# Nanobody mutations at a loop and strand surface of a DUF2147 protein

A methionine in a loop near the C-terminus marks the binding site on the target, a DUF2147 domain-containing protein from Alphaproteobacteria. Its flexible, nonpolar side chain lies among aspartates and prolines, beside a patch of β-strands. All structures and binding effects described here are computed, and none has been measured.

Target sequence: MKCLGVLAAALMCLNAAWAAPAVSEPTATGLWEQVDDKTGQPESWFSIAEKDGVYTGTVVKMFQKPGDPPPESWRCTKCEGTEKNAPVLGLALIKGMKRNGLKYEDGTIMDPRNGNVWRALMQLSPDGKELEVRGYLRFEFAGRSQMWKRLPDTAMDPPKPAPPTKGQKK

Starting nanobody: DVQLQASGGGSVQAGGSLRLSCVASQNISRFLLVGWYRQVPGSQRERVALILGALILYAGSVEGRFTISRDNAKNSIYLQMNNLKPEDSAVYYCRAAGLHDYWGQGTQVTVSS

In the starting model, this methionine, target Met156, meets binder Leu33 of CDR1 and Leu52 of CDR2, while its backbone accepts a hydrogen bond from Arg95 of CDR3. CDR2 also lies against the target's strands, and framework residues follow the loop from target Asp153 to Lys160. Each variant is compared with its parent, the best design so far, and all mutations are in the binder.

## Leu50Ala, Leu57Phe and Arg95Trp

Combining Leu50Ala, Leu57Phe and Arg95Trp greatly reduces predicted binding. In the parent, Leu50 grazes target Met156, Leu57 rests on target Leu31 and Asp153, and Arg95 engages target Met156 and Pro158. The variant cannot be placed reliably on the target, so the loss cannot be traced to one mutation.

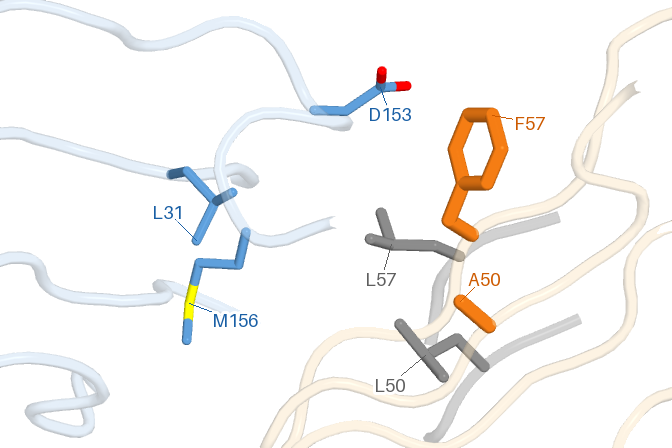
Leu57Phe and Leu50Ala near target Leu31, Asp153 and Met156, with old side chains in gray, new ones in orange and target residues in blue. The close-ups each come from a single predicted structure, whose polar contacts are dashed; the text counts only contacts that most of the models share.

## Leu50Tyr

Leu50Tyr, in CDR2, is predicted to be tolerated. The ring lies against target Met156 more fully than leucine does, but binder Leu32 loses contact with target Gly90. The two changes may offset each other, and Leu50 is retained.

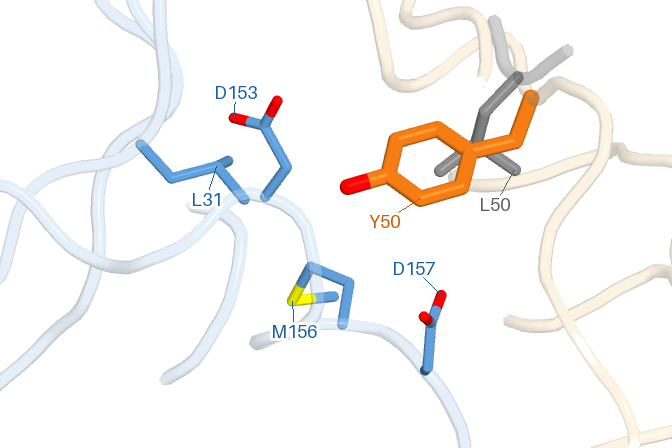
Leu50Tyr beside target Leu31, Asp153, Met156 and Asp157.

## Ala54Gly

With Ala54Gly, predicted affinity increases. This CDR2 position only brushes target Ala49, with or without its methyl group, so the contacts do not explain the gain. The variant becomes the parent.

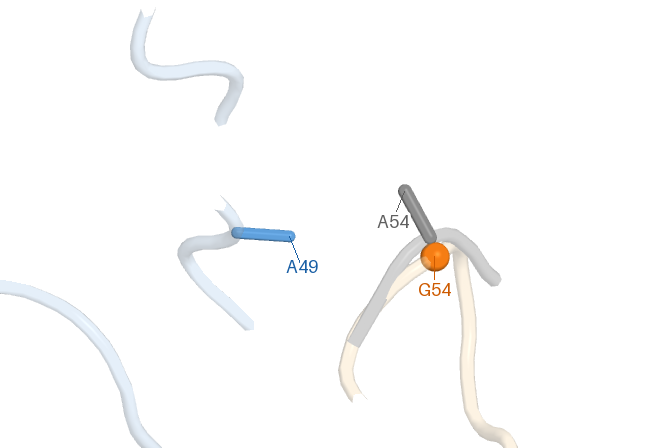
Ala54Gly next to target Ala49.

## Leu52Val

Leu52Val is expected to help and is carried forward. Both residues form a backbone hydrogen bond to target Ser47 and sit against target Val60 and Met156. Since the partners are the same, the shorter, β-branched valine may fit this nonpolar patch more easily, or favor an extended backbone beside the target strand.

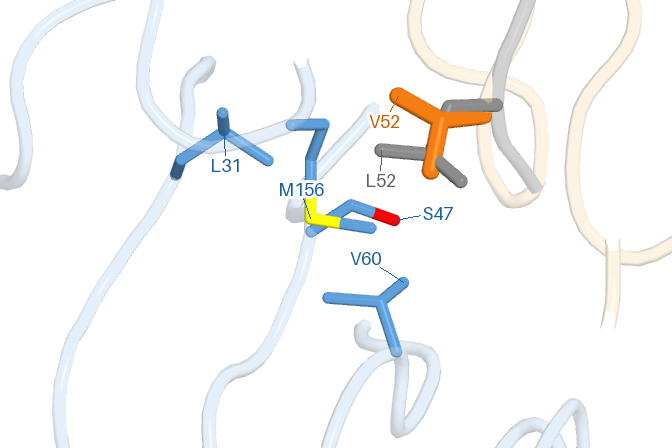
Leu52Val among target Leu31, Ser47, Val60 and Met156.

## Leu55Lys, Leu57Val and Arg95Asn

Together, Leu55Lys, Leu57Val and Arg95Asn make predicted binding much weaker. The parent's Leu55, in CDR2, covers target Gly30, Leu31 and Ser47, and Leu57 shares target Leu31. Adding a charge there while shortening residues 57 and 95 could disturb both the strand and loop contacts. No dependable model of the complex emerges to test this, and the parent stays.

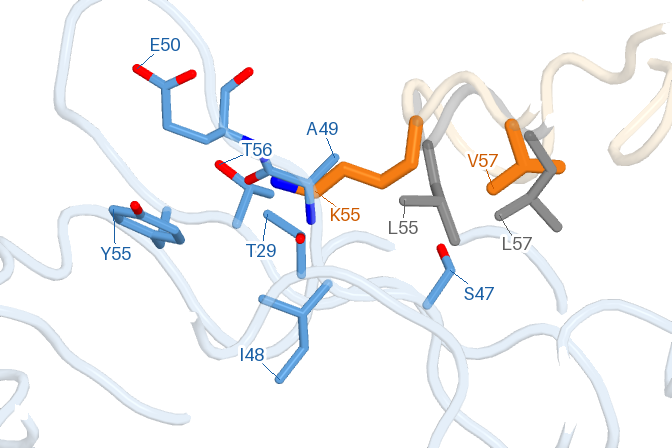
Leu55Lys and Leu57Val laid onto the parent's pose, near target Thr29, Ser47, Ile48 and Ala49.

## Leu99Ile

Leu99Ile leaves predicted binding essentially unchanged. Either isomer at this CDR3 position touches target Glu72 in a helix, so moving the branch point reaches nothing new. The mutation is not kept.

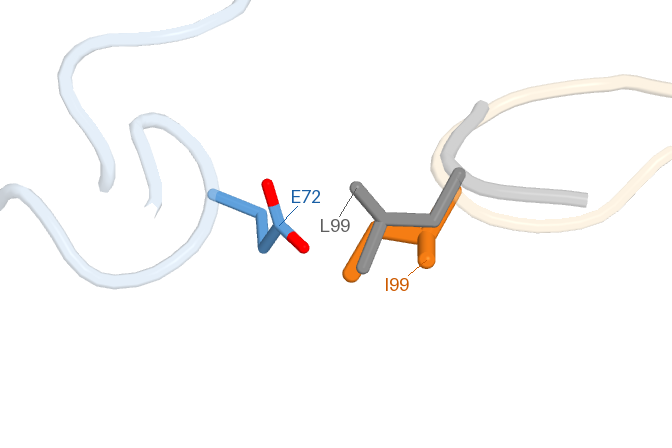
Leu99Ile against target Glu72.

## Leu55Ala, Leu57Glu and Arg95Phe

The combination of Leu55Ala, Leu57Glu and Arg95Phe is predicted to be severely damaging. It removes both leucines from target Leu31, puts a carboxylate where the parent meets target Asp153, and removes the hydrogen-bond donor to target Met156. Lost nonpolar contact and charge repulsion are plausible causes, but the variant's placement is uncertain and the effects cannot be separated.

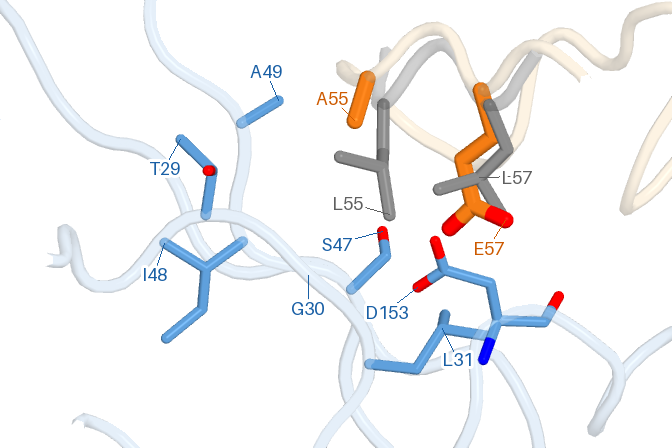
Leu55Ala and Leu57Glu superposed on the parent's pose, with target Gly30, Leu31, Ser47 and Asp153.

## Leu57Asn

For Leu57Asn alone, predicted affinity decreases. Asparagine still reaches target Asp153 but no longer contacts target Leu31. Its polar amide is probably a poor partner for that leucine, and the parent keeps Leu57.

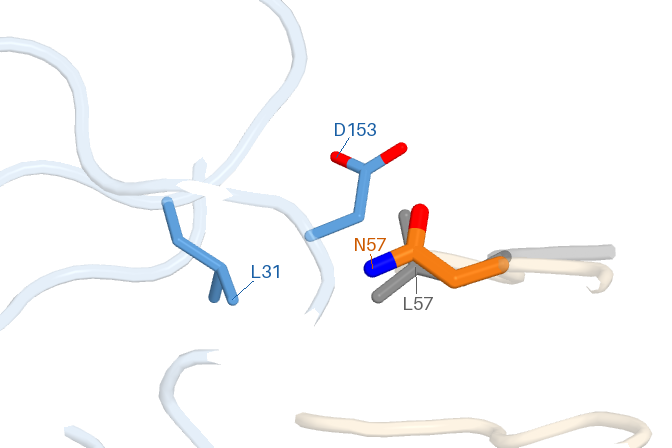
Leu57Asn with target Leu31 and Asp153.

## Gly54Glu

Gly54Glu has little effect on predicted binding and is not adopted. Glutamate trades a glancing contact with target Ala49 for packing against target Thr56, while binder Gly53 loses its backbone hydrogen bond to target Ser47. The new contact may roughly pay for the lost bond.

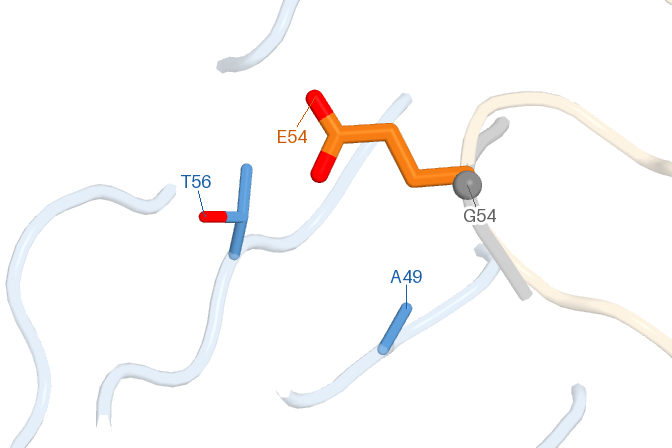
Gly54Glu near target Ala49 and Thr56.

## Leu57Ile

Leu57Ile is predicted to be tolerated, and the parent stays as it is. Unlike asparagine, isoleucine preserves contact with both target Leu31 and Asp153. This suggests that an aliphatic side chain of this size serves with either branching pattern.

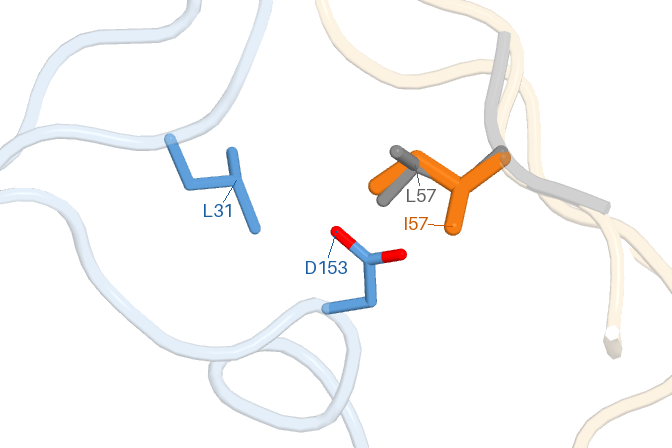
Leu57Ile alongside target Leu31 and Asp153.

## Gly53Ala, Leu57Ile and Leu99Phe

With Gly53Ala, Leu57Ile and Leu99Phe together, predicted binding is improved, and all three pass into the new parent. Where Leu99 meets only target Glu72, Phe99 also reaches target Met62, Pro71 and Leu89, a nonpolar group well suited to an aromatic ring. Ala53 rests on target Thr58 but lacks glycine's backbone hydrogen bonds to target Ser47 and Thr58. Ile57 keeps its partners, and binder Leu55 loses target Ser47. The ring's wider reach is a plausible source of the gain, although neither Leu99Phe nor Gly53Ala is examined alone.

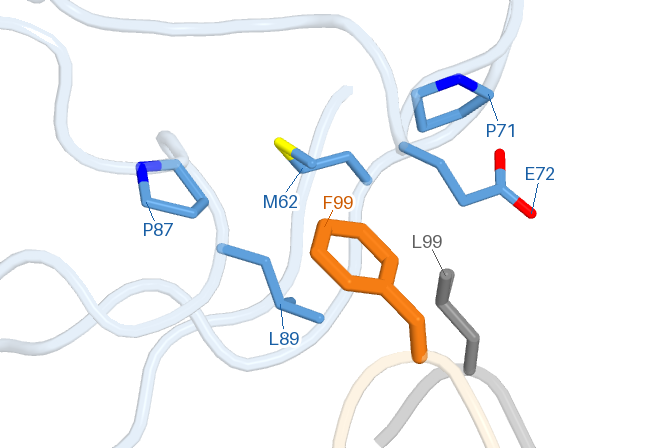
Leu99Phe among target Met62, Pro71, Glu72, Pro87 and Leu89.

## Leu55Tyr

After Leu55Tyr, predicted affinity is about the same. Tyrosine keeps the contacts with target Thr29, Gly30 and Leu31 and adds packing and a hydrogen bond to target Asp153. Meanwhile, binder Arg47 loses that aspartate, and binder Val52 replaces Ile57 on target Leu31. Contacts seem to be redistributed without net benefit, and Leu55 stays.

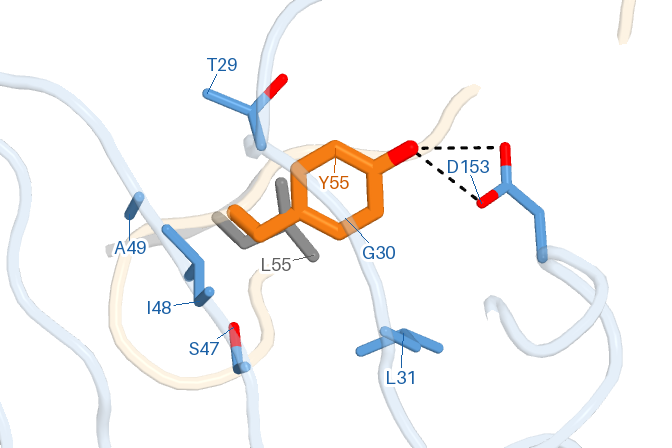
Leu55Tyr near target Thr29, Gly30, Leu31 and Asp153.

## Gly54Met

Gly54Met is expected neither to help nor to hurt, and is not kept. Whereas glycine only skims target Ala49, methionine reaches target Lys51 and Thr56, and binder Leu55 regains target Ser47. As with glutamate, a long side chain finds room here, but its added contacts bring no evident advantage.

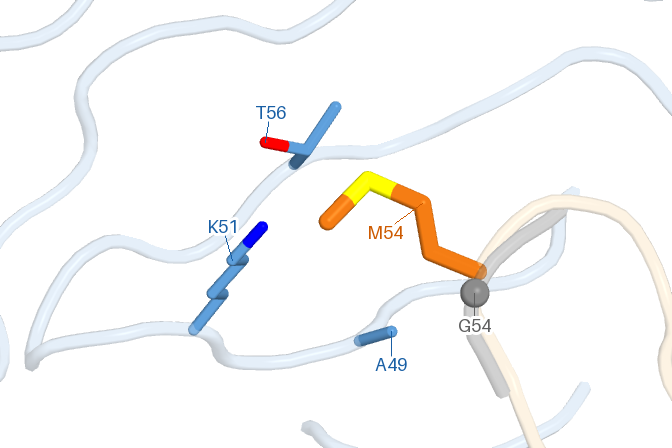
Gly54Met beside target Ala49, Lys51 and Thr56.

## Arg95Tyr

Arg95Tyr leaves predicted binding effectively unchanged. Tyrosine remains against target Pro158 but loses the hydrogen bond to the target Met156 backbone. Binder Leu50 gains contact with that methionine, while binder Arg47 loses target Asp153. The hydrogen bond thus appears dispensable when a ring covers the proline, though the parent retains Arg95.

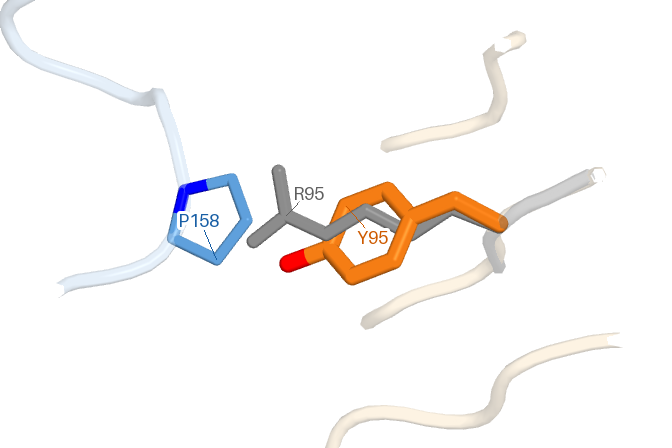
Arg95Tyr at target Pro158, with the parent laid onto the variant's pose.

## Ala53Leu

Ala53Leu is expected to hurt and is discarded. Leucine, like alanine, lies against target Thr58 and finds no further partner. Its bulk may be hard to accommodate where CDR2 runs close to the target strands.

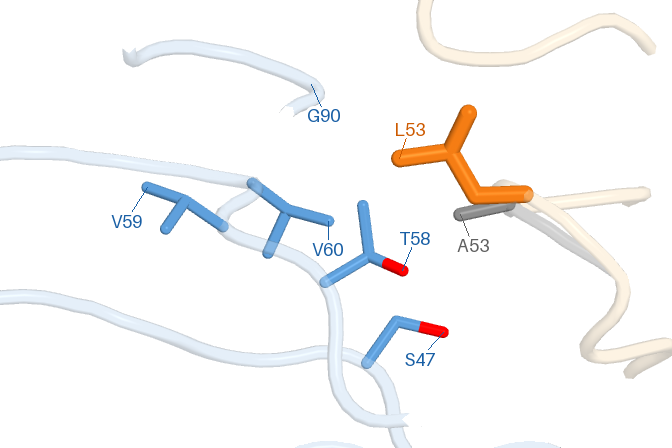
Ala53Leu near target Ser47, Thr58, Val59, Val60 and Gly90.

## Leu32Ile, Val52Leu and Ile57Leu

When Leu32Ile, Val52Leu and Ile57Leu are combined, predicted binding is weaker, and none is kept. Residue 32, in CDR1, still contacts target Val60 and Leu89. Leu52 adds target Leu31 to valine's contacts, while Leu57 loses it and keeps only target Asp153. The result agrees with the earlier preference for valine at 52, but the other mutations may contribute.

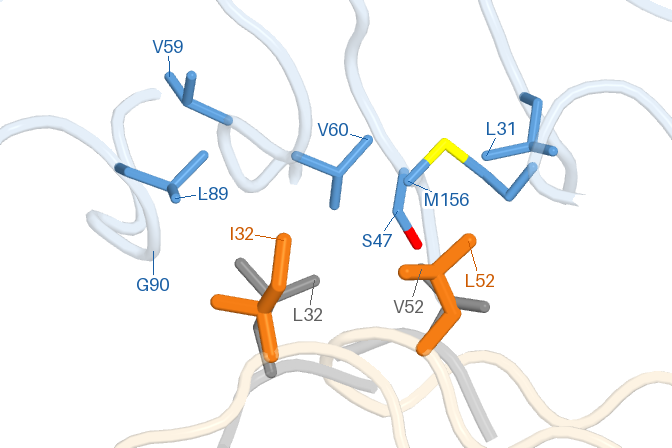
Val52Leu and Leu32Ile with target Leu31, Ser47, Val60, Leu89 and Met156.

## Leu33Tyr

Leu33Tyr is predicted to be damaging, so Leu33 remains. Both side chains contact target Met156, and no lost partner accounts for the decline. The larger, rigid ring or its hydroxyl may fit less well beside the methionine.

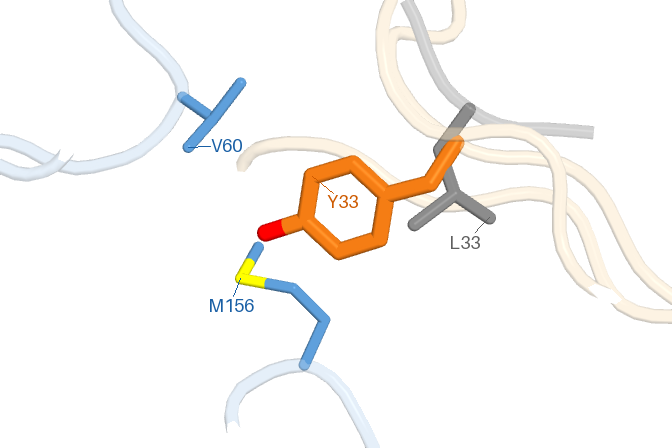
Leu33Tyr next to target Val60 and Met156.

## Leu55Pro

With Leu55Pro, predicted affinity decreases, and the parent stands. Proline keeps target Thr29 and gains Ala49, but gives up Gly30 and Leu31. New contacts from binder Leu32, Leu50 and Val52 to target Gly90, Met156 and Leu31, respectively, do not compensate. Proline's short reach or constrained backbone may be responsible.

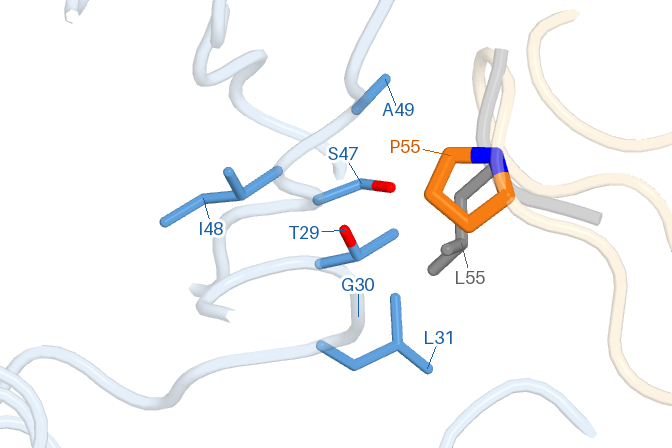
Leu55Pro near target Thr29, Gly30, Leu31 and Ala49.

## The final design: Leu52Val, Gly53Ala, Ala54Gly, Leu57Ile and Leu99Phe

The best design overall adds Gly53Ala, Leu57Ile and Leu99Phe to the earlier Ala54Gly and Leu52Val. Its predicted binding is much stronger than that of the starting nanobody, and its interface is modelled with confidence.

Final nanobody: DVQLQASGGGSVQAGGSLRLSCVASQNISRFLLVGWYRQVPGSQRERVALIVAGLIIYAGSVEGRFTISRDNAKNSIYLQMNNLKPEDSAVYYCRAAGFHDYWGQGTQVTVSS

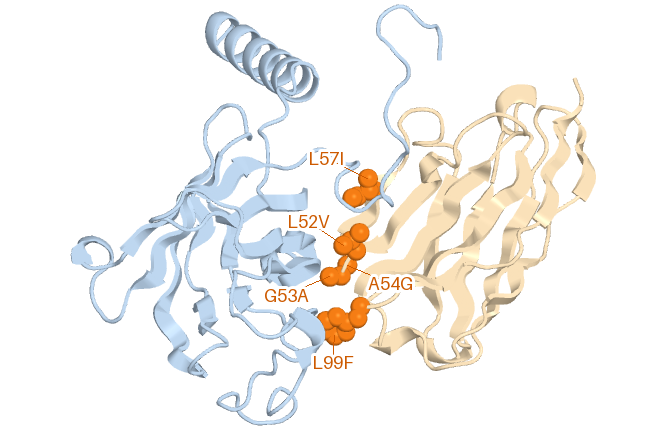
The whole final complex, with the target in pale blue, the binder in pale orange and side chains that differ from the start as orange spheres.

## What the target wants from a binder

The predictions favor a compact, nonpolar CDR2 against the target's strands. Valine at 52 suits target Val60 and Met156, and alanine at 53 suits target Thr58 better than leucine does. Leucine or tyrosine at 55 covers target Thr29 to Leu31, while leucine or isoleucine at 57 spans target Leu31 and Asp153. At 54, glycine is preferred to alanine, yet glutamate and methionine do about as well as glycine. In CDR3, the best combination has phenylalanine at 99, reaching target Met62, Pro71, Glu72 and Leu89.

Along the target's loop, the models favor leucine at 33 against Met156 and accept arginine or tyrosine at 95 against Pro158. Binder framework residues complete this surface, although their importance is untested: Tyr37 hydrogen-bonds to target Asp157, Arg47 forms a salt bridge with it, and Trp103 lies on target Pro158.

The predictions disfavor tyrosine at 33, leucine at 52 or 53, proline at 55 and asparagine at 57. The largest predicted losses come from changing 57 and 95 together with 50 or 55, which argues against disturbing the strand and loop contacts at the same time.